Biochemist: The target is an archaeal aspartate carbamoyltransferase: MPVLNAGDGAGHHPTQTLLDLYTIKKESHLENLSIALVGDLKYGRTVHSLAYALSLFGADITLVSPASLRMPDSIKSDLSCKGTQVRETCDLGEVITNVDVLYMTRIQRERFPDPVEYKKVASCYRITPEFMAGAREGLIVMHPLPRVDEIAPSVDETPHARYFQQSFYGVPVRMALLKMLIGGGC
The starting minibinder is: MSRRFSKETQDVLAAARAFLRHMRDNGHPEVARVAEAILDEALDDDDSTDEDILERVLEIFAVAELVDDDDDDYRELFSEFLRAALALLRSM

The predicted pose of the binder on its target:
Amino acid sequence: MPVLNAGDGAGHHPTQTLLDLYTIKKESHLENLSIALVGDLKYGRTVHSLAYALSLFGADITLVSPASLRMPDSIKSDLSCKGTQVRETCDLGEVITNVDVLYMTRIQRERFPDPVEYKKVASCYRITPEFMAGAREGLIVMHPLPRVDEIAPSVDETPHARYFQQSFYGVPVRMALLKMLIGGGC
Amino acid sequence: MSRRFSKETQDVLAAARAFLRHMRDNGHPEVARVAEAILDEALDDDDSTDEDILERVLEIFAVAELVDDDDDDYRELFSEFLRAALALLRSM
């Protein structure tokens, strides 16, 4: 039997996973967390790692994706076996009043052979200030950036936007990587 | 220690040092040296808090991700380090 635990799953993308958890701690809370993971949940490896780590904190996870990009059954089964409640929906509107964190991801155009299907999906998983007007007070929006169309630029001005703070917390991490590449062992 | 870091912080420091020592001795001395310097600089600062240590641990994971190593001991020590980091985050 393969040994799959939330720690091992999180180990595939540890830097981003730890950064995301740190951001949630700083800008919201990890205790009794309700979080929606939105977008490409099939191929989004960082979202997979994050989901495993969130299960260690007992988070209530809602998966929001188009049907073609649903989180793999194997991952959902792993989370369920660890006692993590996971709810699925295709409707982004179902979560806006209920979650503490809305974690948005990019949906890649390349995933859709038909451009008409891509445009429909992209519009359904895009947030705007009008959409955010219905948000639960205190809800924060996160995104590992860069974004394409899933977050309208005008959302940046709302009190919910935290993806720039999320990115800022990564600056010391990125500076350490740059020092490694430029310094060459100085 | 004047700071009296929490148990969870002490655990992550021990796991980090074991992991980095393994890297230094087993083919990754440049990565290990950079990561050890990050940690040592934070520990030399008398004002460092448990949160400051956590931030340095995030930097160490980023540097460690430059390494692709399938060695069983490497993976075990990495996993122990990651588990300790998650435990520290949970405790704060």

Structural biologist: Every structure and outcome here is predicted; none comes from a binding measurement.

Biochemist: The starting binder has no reliable pose, so its contacts are unknown. Which way does p.Glu51Tyr + p.Leu82Ala + p.Leu89Tyr shift predicted affinity?

Structural biologist: Downward; affinity likely drops. There is still no dependable pose, and no mutation can be blamed individually.

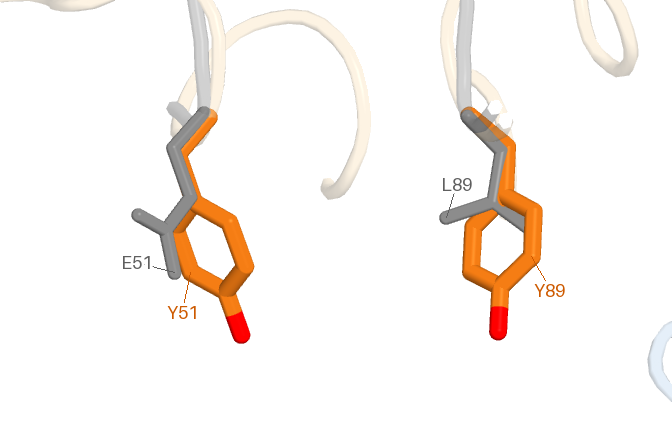
Close-up of p.Leu89Tyr + p.Glu51Tyr with the old binder laid onto the new pose, old side chains gray and new ones orange; target residues, blue elsewhere, are too distant to draw. Here and below, any dashes link polar atoms that lie close in one sampled model; some don't hold up in repeat predictions, and the text doesn't count them.

Biochemist: Binder Ala62, in helix 3, has no known partner either. Does p.Ala62Phe improve predicted binding?

Structural biologist: No, it stays about the same. The added aromatic ring leaves the placement unresolved.

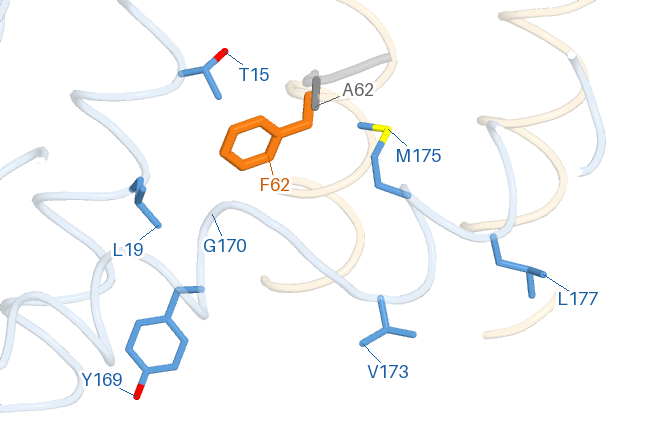
p.Ala62Phe near target Thr15, Leu19, Val173 and Leu177.

Biochemist: Binder Glu65, on the same helix, also lacks defined contacts. Is the design improved by p.Glu65Asp?

Structural biologist: It appears not; predicted binding hardly changes. The shorter acid hydrogen-bonds to target Thr15, without any overall gain. The starting design remains the baseline.

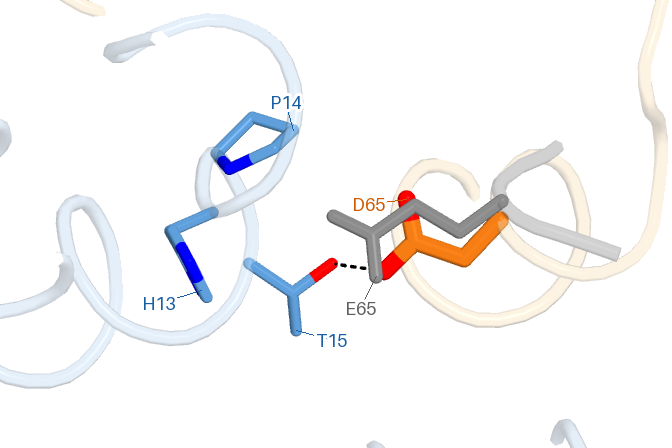
p.Glu65Asp beside target His13, Pro14 and Thr15.

Biochemist: The surroundings of binder Leu58, in helix 3, are uncertain too. After p.Leu58Val, is the binder expected to attach better?

Structural biologist: Yes, better, and a credible pose emerges. Val58 rests against target Leu18, Leu19 and Val173. Its shorter, branched side chain probably lets the helix settle onto this hydrophobic patch. This becomes the baseline.

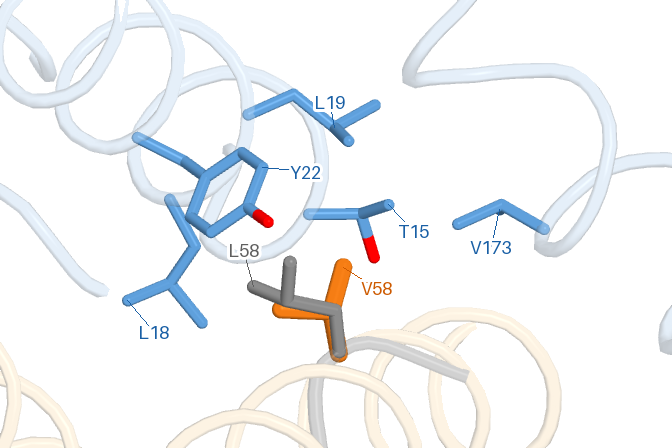
p.Leu58Val among target Thr15, Leu18, Leu19, Tyr22 and Val173.

Biochemist: Binder Ala62 now touches target Thr15 and Leu177, and its backbone hydrogen-bonds to that threonine. In which direction does p.Ala62Glu push predicted binding?

Structural biologist: Downward, and the pose becomes unreliable. Burying a charge against this largely nonpolar surface is probably costly. Bulk alone is a less certain explanation, since phenylalanine is neutral in the starting design.

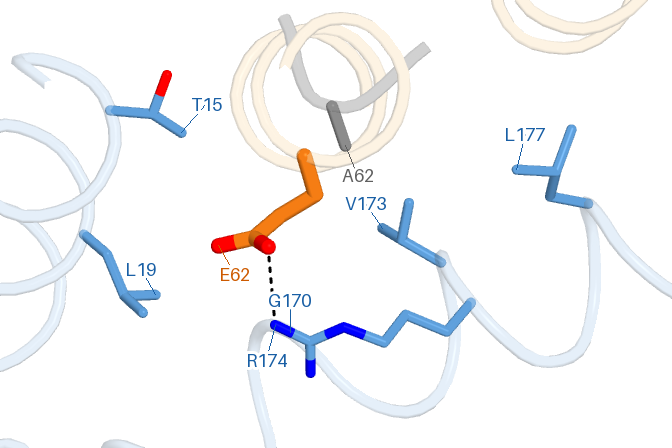
p.Ala62Glu near target Thr15, Leu19, Val173 and Leu177.

Biochemist: Binder Glu30, in helix 2, only grazes target Met180 and Gly184. What does p.Glu30Ala do to predicted affinity?

Structural biologist: It falls sharply, and the binder loses its defined placement. Such faint contacts don't explain a drop that large.

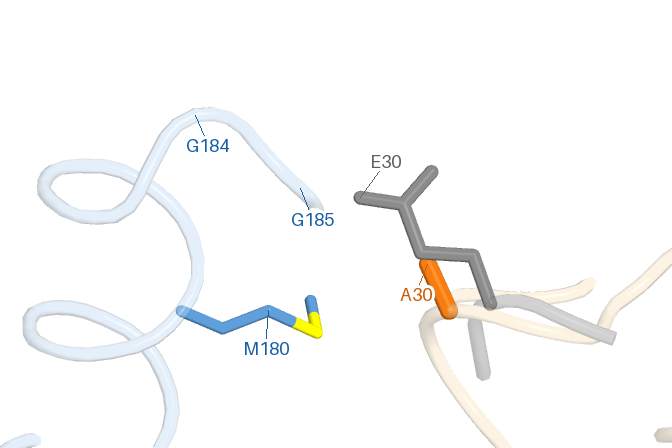
p.Glu30Ala beside target Met180, Gly184 and Gly185.

Biochemist: Binder Val58 sits on target Leu18, Leu19 and Val173, Ala62 meets target Thr15 and Leu177, and Arg75, in helix 4, has no lasting partner. Does p.Val58Ala + p.Ala62Pro + p.Arg75Lys raise predicted binding?

Structural biologist: No, it is far worse, with no trustworthy pose. Alanine may underfill the hydrophobic patch, and proline, lacking an amide hydrogen, may distort helix 3. Their effects can't be separated from each other or from the lysine's.

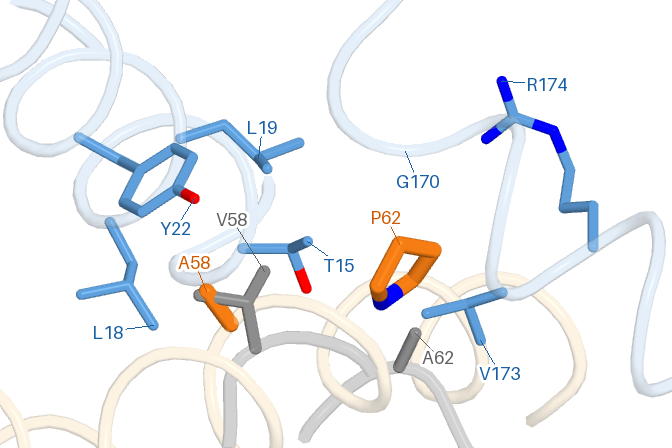
p.Ala62Pro + p.Val58Ala facing target Thr15, Leu18, Leu19 and Val173.

Biochemist: Binder Arg90, in helix 4, hydrogen-bonds to the backbone of target Leu56 and lies against target Phe57. Is p.Arg90Leu an improvement?

Structural biologist: It appears not; modelled binding worsens and the pose is uncertain. Leucine could still offer hydrophobic contact, but its side chain cannot donate that hydrogen bond, which may be the important loss.

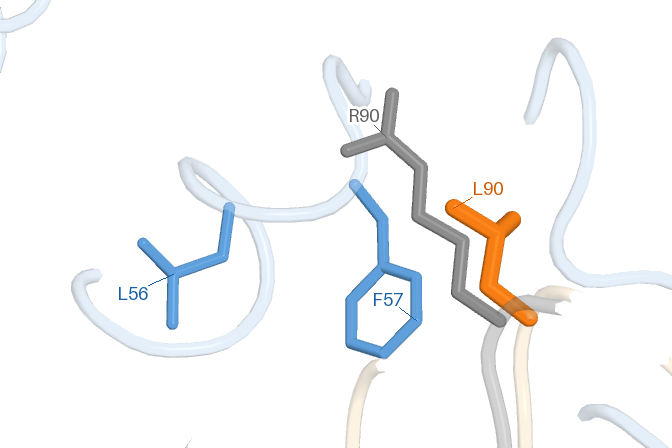
p.Arg90Leu beside target Leu56 and Phe57.

Biochemist: Binder Glu65 leans on target Pro14 and hydrogen-bonds to both the backbone and side chain of target Thr15. Should this candidate attach better with p.Glu65Ile?

Structural biologist: No, it is predicted to attach far less well, with no settled placement. Isoleucine cannot accept those hydrogen bonds. Since aspartate is tolerated in the starting design, the carboxylate probably matters more than its exact reach.

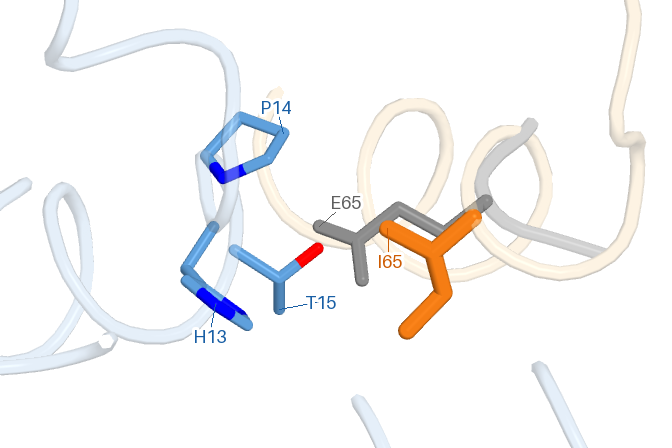
p.Glu65Ile laid onto the earlier design's pose, with target His13, Pro14 and Thr15.

Biochemist: Binder Glu30 brushes target Met180 and Gly184, Leu54 in helix 3 touches target Tyr22, and Leu89 in helix 4 nestles among target Leu21, Tyr22, Leu30 and Phe57. Where does p.Glu30Lys + p.Leu54Met + p.Leu89Phe push predicted binding?

Structural biologist: Steeply downward, leaving no reliable pose. Phenylalanine may crowd the leucine's niche, but replacing binder Glu30 with alanine is already damaging alone, so the charge reversal is also a suspect. Methionine's share is unknown.

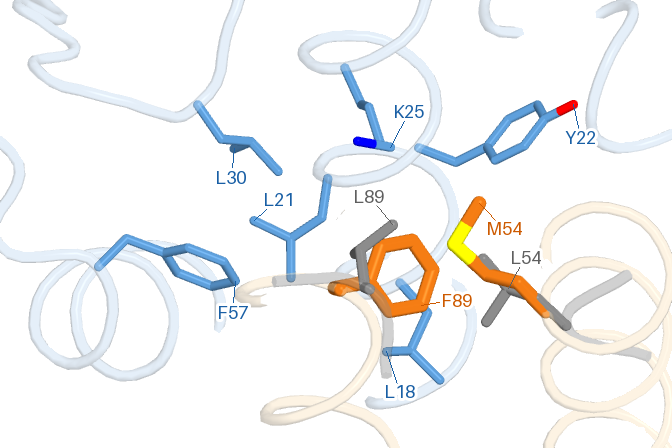
p.Leu89Phe + p.Leu54Met near target Leu18, Leu21, Tyr22, Leu30 and Phe57.

Biochemist: Binder Arg75 makes no persistent contact with the target. Which way does p.Arg75Leu move affinity?

Structural biologist: Downward; affinity likely drops, and the docking becomes doubtful. The contacts offer no explanation.

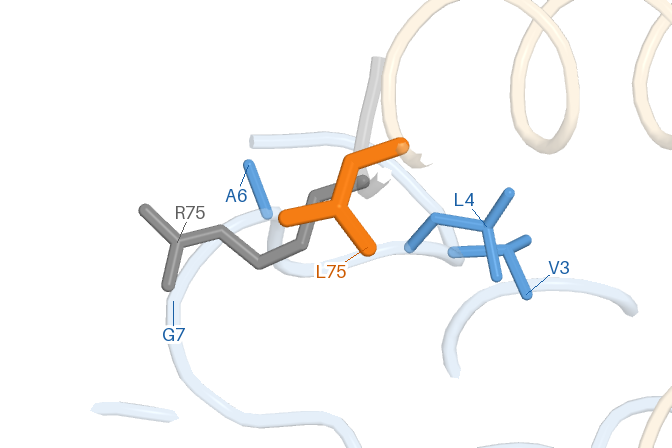
p.Arg75Leu with target Val3, Leu4, Ala6 and Gly7.

Biochemist: Back to binder Arg90, with its hold on the target's Leu56 backbone and Phe57 ring. Does p.Arg90His help predicted binding?

Structural biologist: No, it gets much worse, without a dependable pose. Histidine can donate a hydrogen bond but is shorter and mostly uncharged. Taken with the leucine result, this suggests the site needs arginine's long reach and guanidinium group.

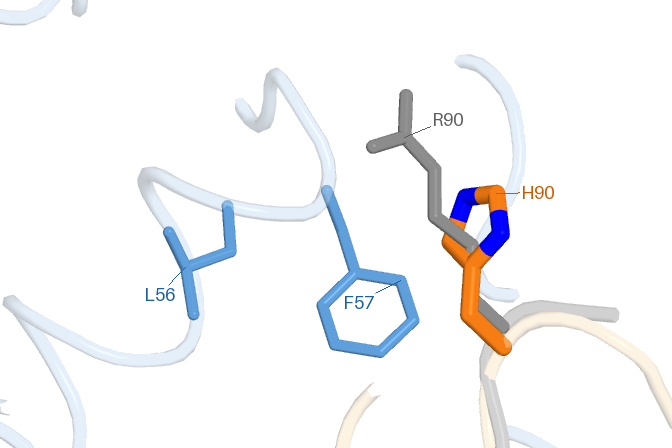
p.Arg90His beside target Leu56 and Phe57.

Biochemist: Binder Phe78, in helix 4, covers target Gly11 and Pro14. Is the binder improved by p.Phe78Val?

Structural biologist: It appears not; predicted binding weakens and the placement is unclear. Valine may be too short to reach this stretch of the target, and its branching suits helices poorly. The baseline still carries only p.Leu58Val.

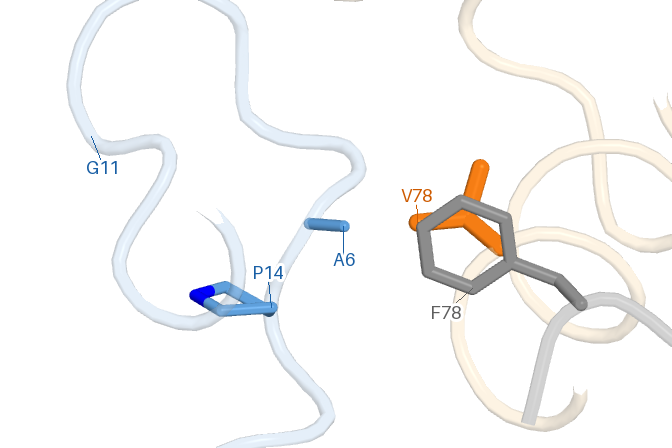
p.Phe78Val near target Ala6, Gly11 and Pro14.

Biochemist: Binder Ala37, in helix 2, and Asp68, in a loop, have no steady partners, while Leu82 in helix 4 contacts target Ala10, Pro14 and Leu18. After p.Ala37Arg + p.Asp68Arg + p.Leu82Phe, is attachment expected to improve?

Structural biologist: Yes, it improves in the model. Phe82 keeps the leucine's partners and adds target Gly11, while neither arginine finds a lasting contact. The broader ring may cover this surface better, though the added positive charge could also contribute. All three join the baseline.

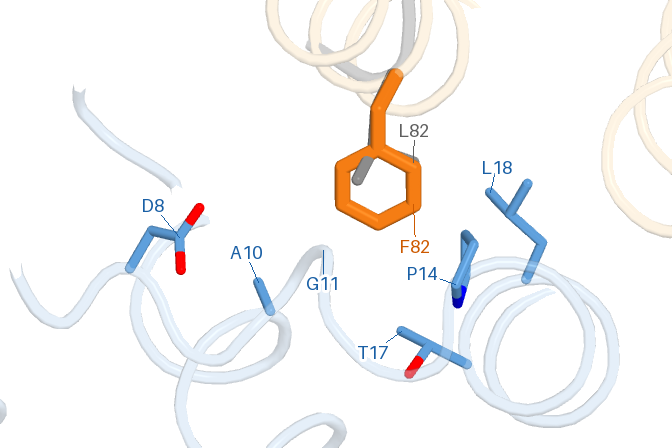
p.Leu82Phe among target Ala10, Gly11, Pro14, Thr17 and Leu18.

Biochemist: Binder Glu55, in helix 3, hydrogen-bonds to target Tyr22. In which direction does p.Glu55Phe push predicted binding?

Structural biologist: Strongly upward. Phe55 lies against target Tyr22 and Val173, so covering this nonpolar surface seems worth more than the hydrogen bond. Elsewhere, binder Val58 gains contact with target Val173, Phe78 with target Gly11, and Ser79 hydrogen-bonds to target Asp8. Binder Glu59 leaves target Pro172, and Leu66 leaves target Leu177 and Met180. This candidate is the new baseline.

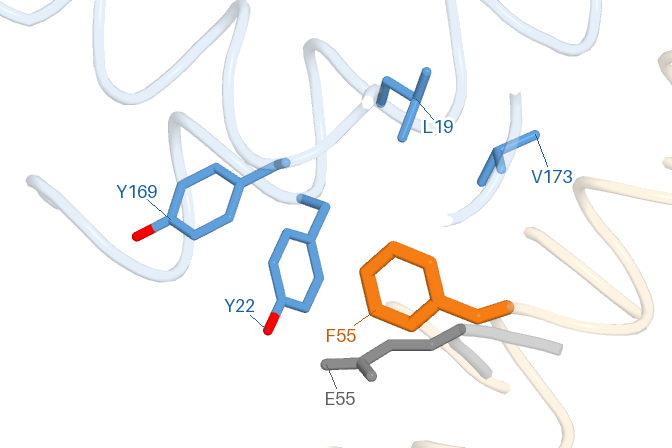
p.Glu55Phe beside target Leu19, Tyr22, Tyr169 and Val173.

Biochemist: Binder Leu54 rests on target Tyr22, and Phe78 on target Gly11 and Pro14. How does p.Leu54Tyr + p.Phe78Arg shift affinity?

Structural biologist: Upward; affinity likely rises. Tyr54 contacts target Leu18 and Tyr22 and hydrogen-bonds to that leucine's backbone, while Arg78 just skims target Gly11. Binder Leu89 gains contact with target Lys25 and Leu30, plus a backbone hydrogen bond to the lysine. Binder Ser79 loses target Asp8, and Phe82 loses target Gly11. Tyrosine's combination of ring and hydroxyl is a plausible cause, but neither mutation is tested alone. Both enter the baseline.

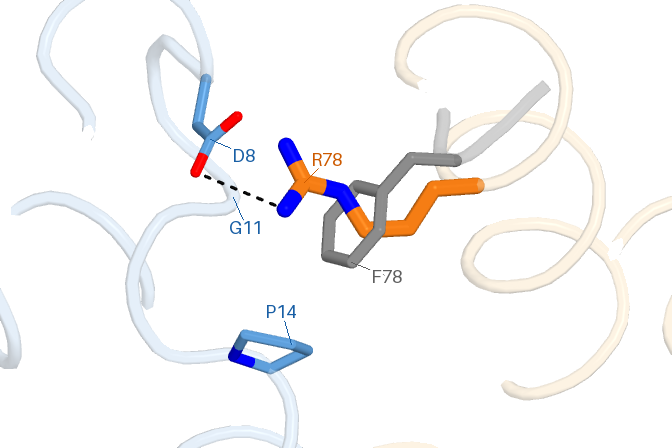
p.Phe78Arg near target Asp8, Gly11 and Pro14.

Biochemist: In helix 3, binder Glu51 touches and hydrogen-bonds to target Tyr22, and Glu59 lies against target Val173 and Ala176. Does p.Glu51Asp + p.Glu59Asp strengthen predicted binding?

Structural biologist: No, it weakens it. Asp51 keeps its interactions with target Tyr22 and adds a salt bridge to target Lys26, while Asp59 retains target Val173 but loses Ala176. Binder Phe55 also picks up target Leu19, and Met92 reaches target Tyr22. The new contacts don't explain the decline; aspartate's shorter reach or weaker helix preference might. The baseline stands.

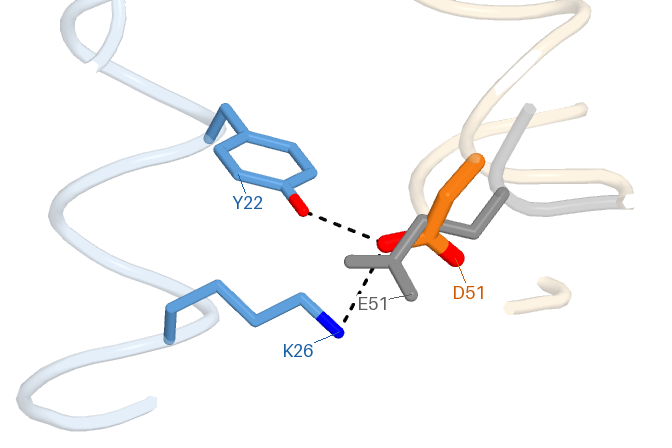
p.Glu51Asp beside target Tyr22 and Lys26.

Biochemist: Which design is best overall?

Structural biologist: The one carrying p.Ala37Arg + p.Leu54Tyr + p.Glu55Phe + p.Leu58Val + p.Asp68Arg + p.Phe78Arg + p.Leu82Phe. It is predicted to bind far better than the start, with a well-defined interface. Its sequence is: MSRRFSKETQDVLAAARAFLRHMRDNGHPEVARVAERILDEALDDDDSTDEDIYFRVVEIFAVAELVRDDDDDYRELRSEFFRAALALLRSM

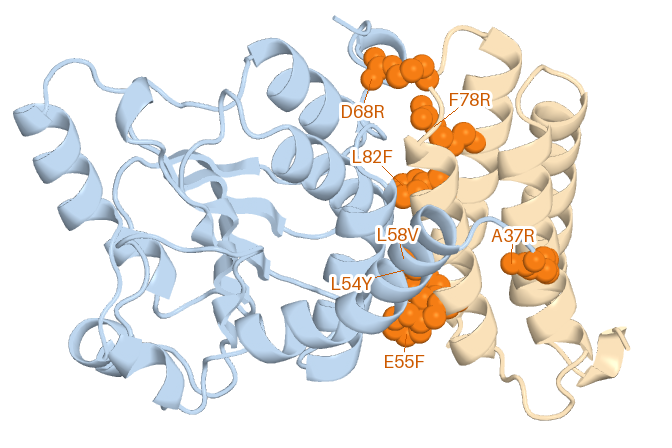
The whole final complex, with the target pale blue, the binder pale orange and side chains that differ from the start as orange spheres.

Biochemist: What does this target want from a binder?

Structural biologist: The predictions favor hydrophobic coverage from helices 3 and 4, with polar anchors around it. On binder helix 3, that means compact Val58 against target Leu18, Leu19 and Val173, and aromatic Phe55 against target Tyr22; each helps as a single mutation. Binder Tyr54 and Phe61 add rings around target Leu18. On helix 4, binder Phe82 covers target Pro14 through Leu18, Leu86 meets target Ala53 and Phe57, and Leu89 fits beside target Leu21, Tyr22 and Leu30.

The favored anchors are an acid at binder position 65 for target Thr15, the backbone of binder Ala62 for the same threonine, and binder Arg90 for the backbone of target Leu56.

The predictions argue against glutamate at binder position 62, isoleucine at 65, valine at 78 and shorter side chains at 90. Binder Glu30 and Arg75 are best kept, despite making little or no contact. Proline at 62, aromatics at 89 and aspartates at 51 and 59 are suspect too, though they appear only in combinations.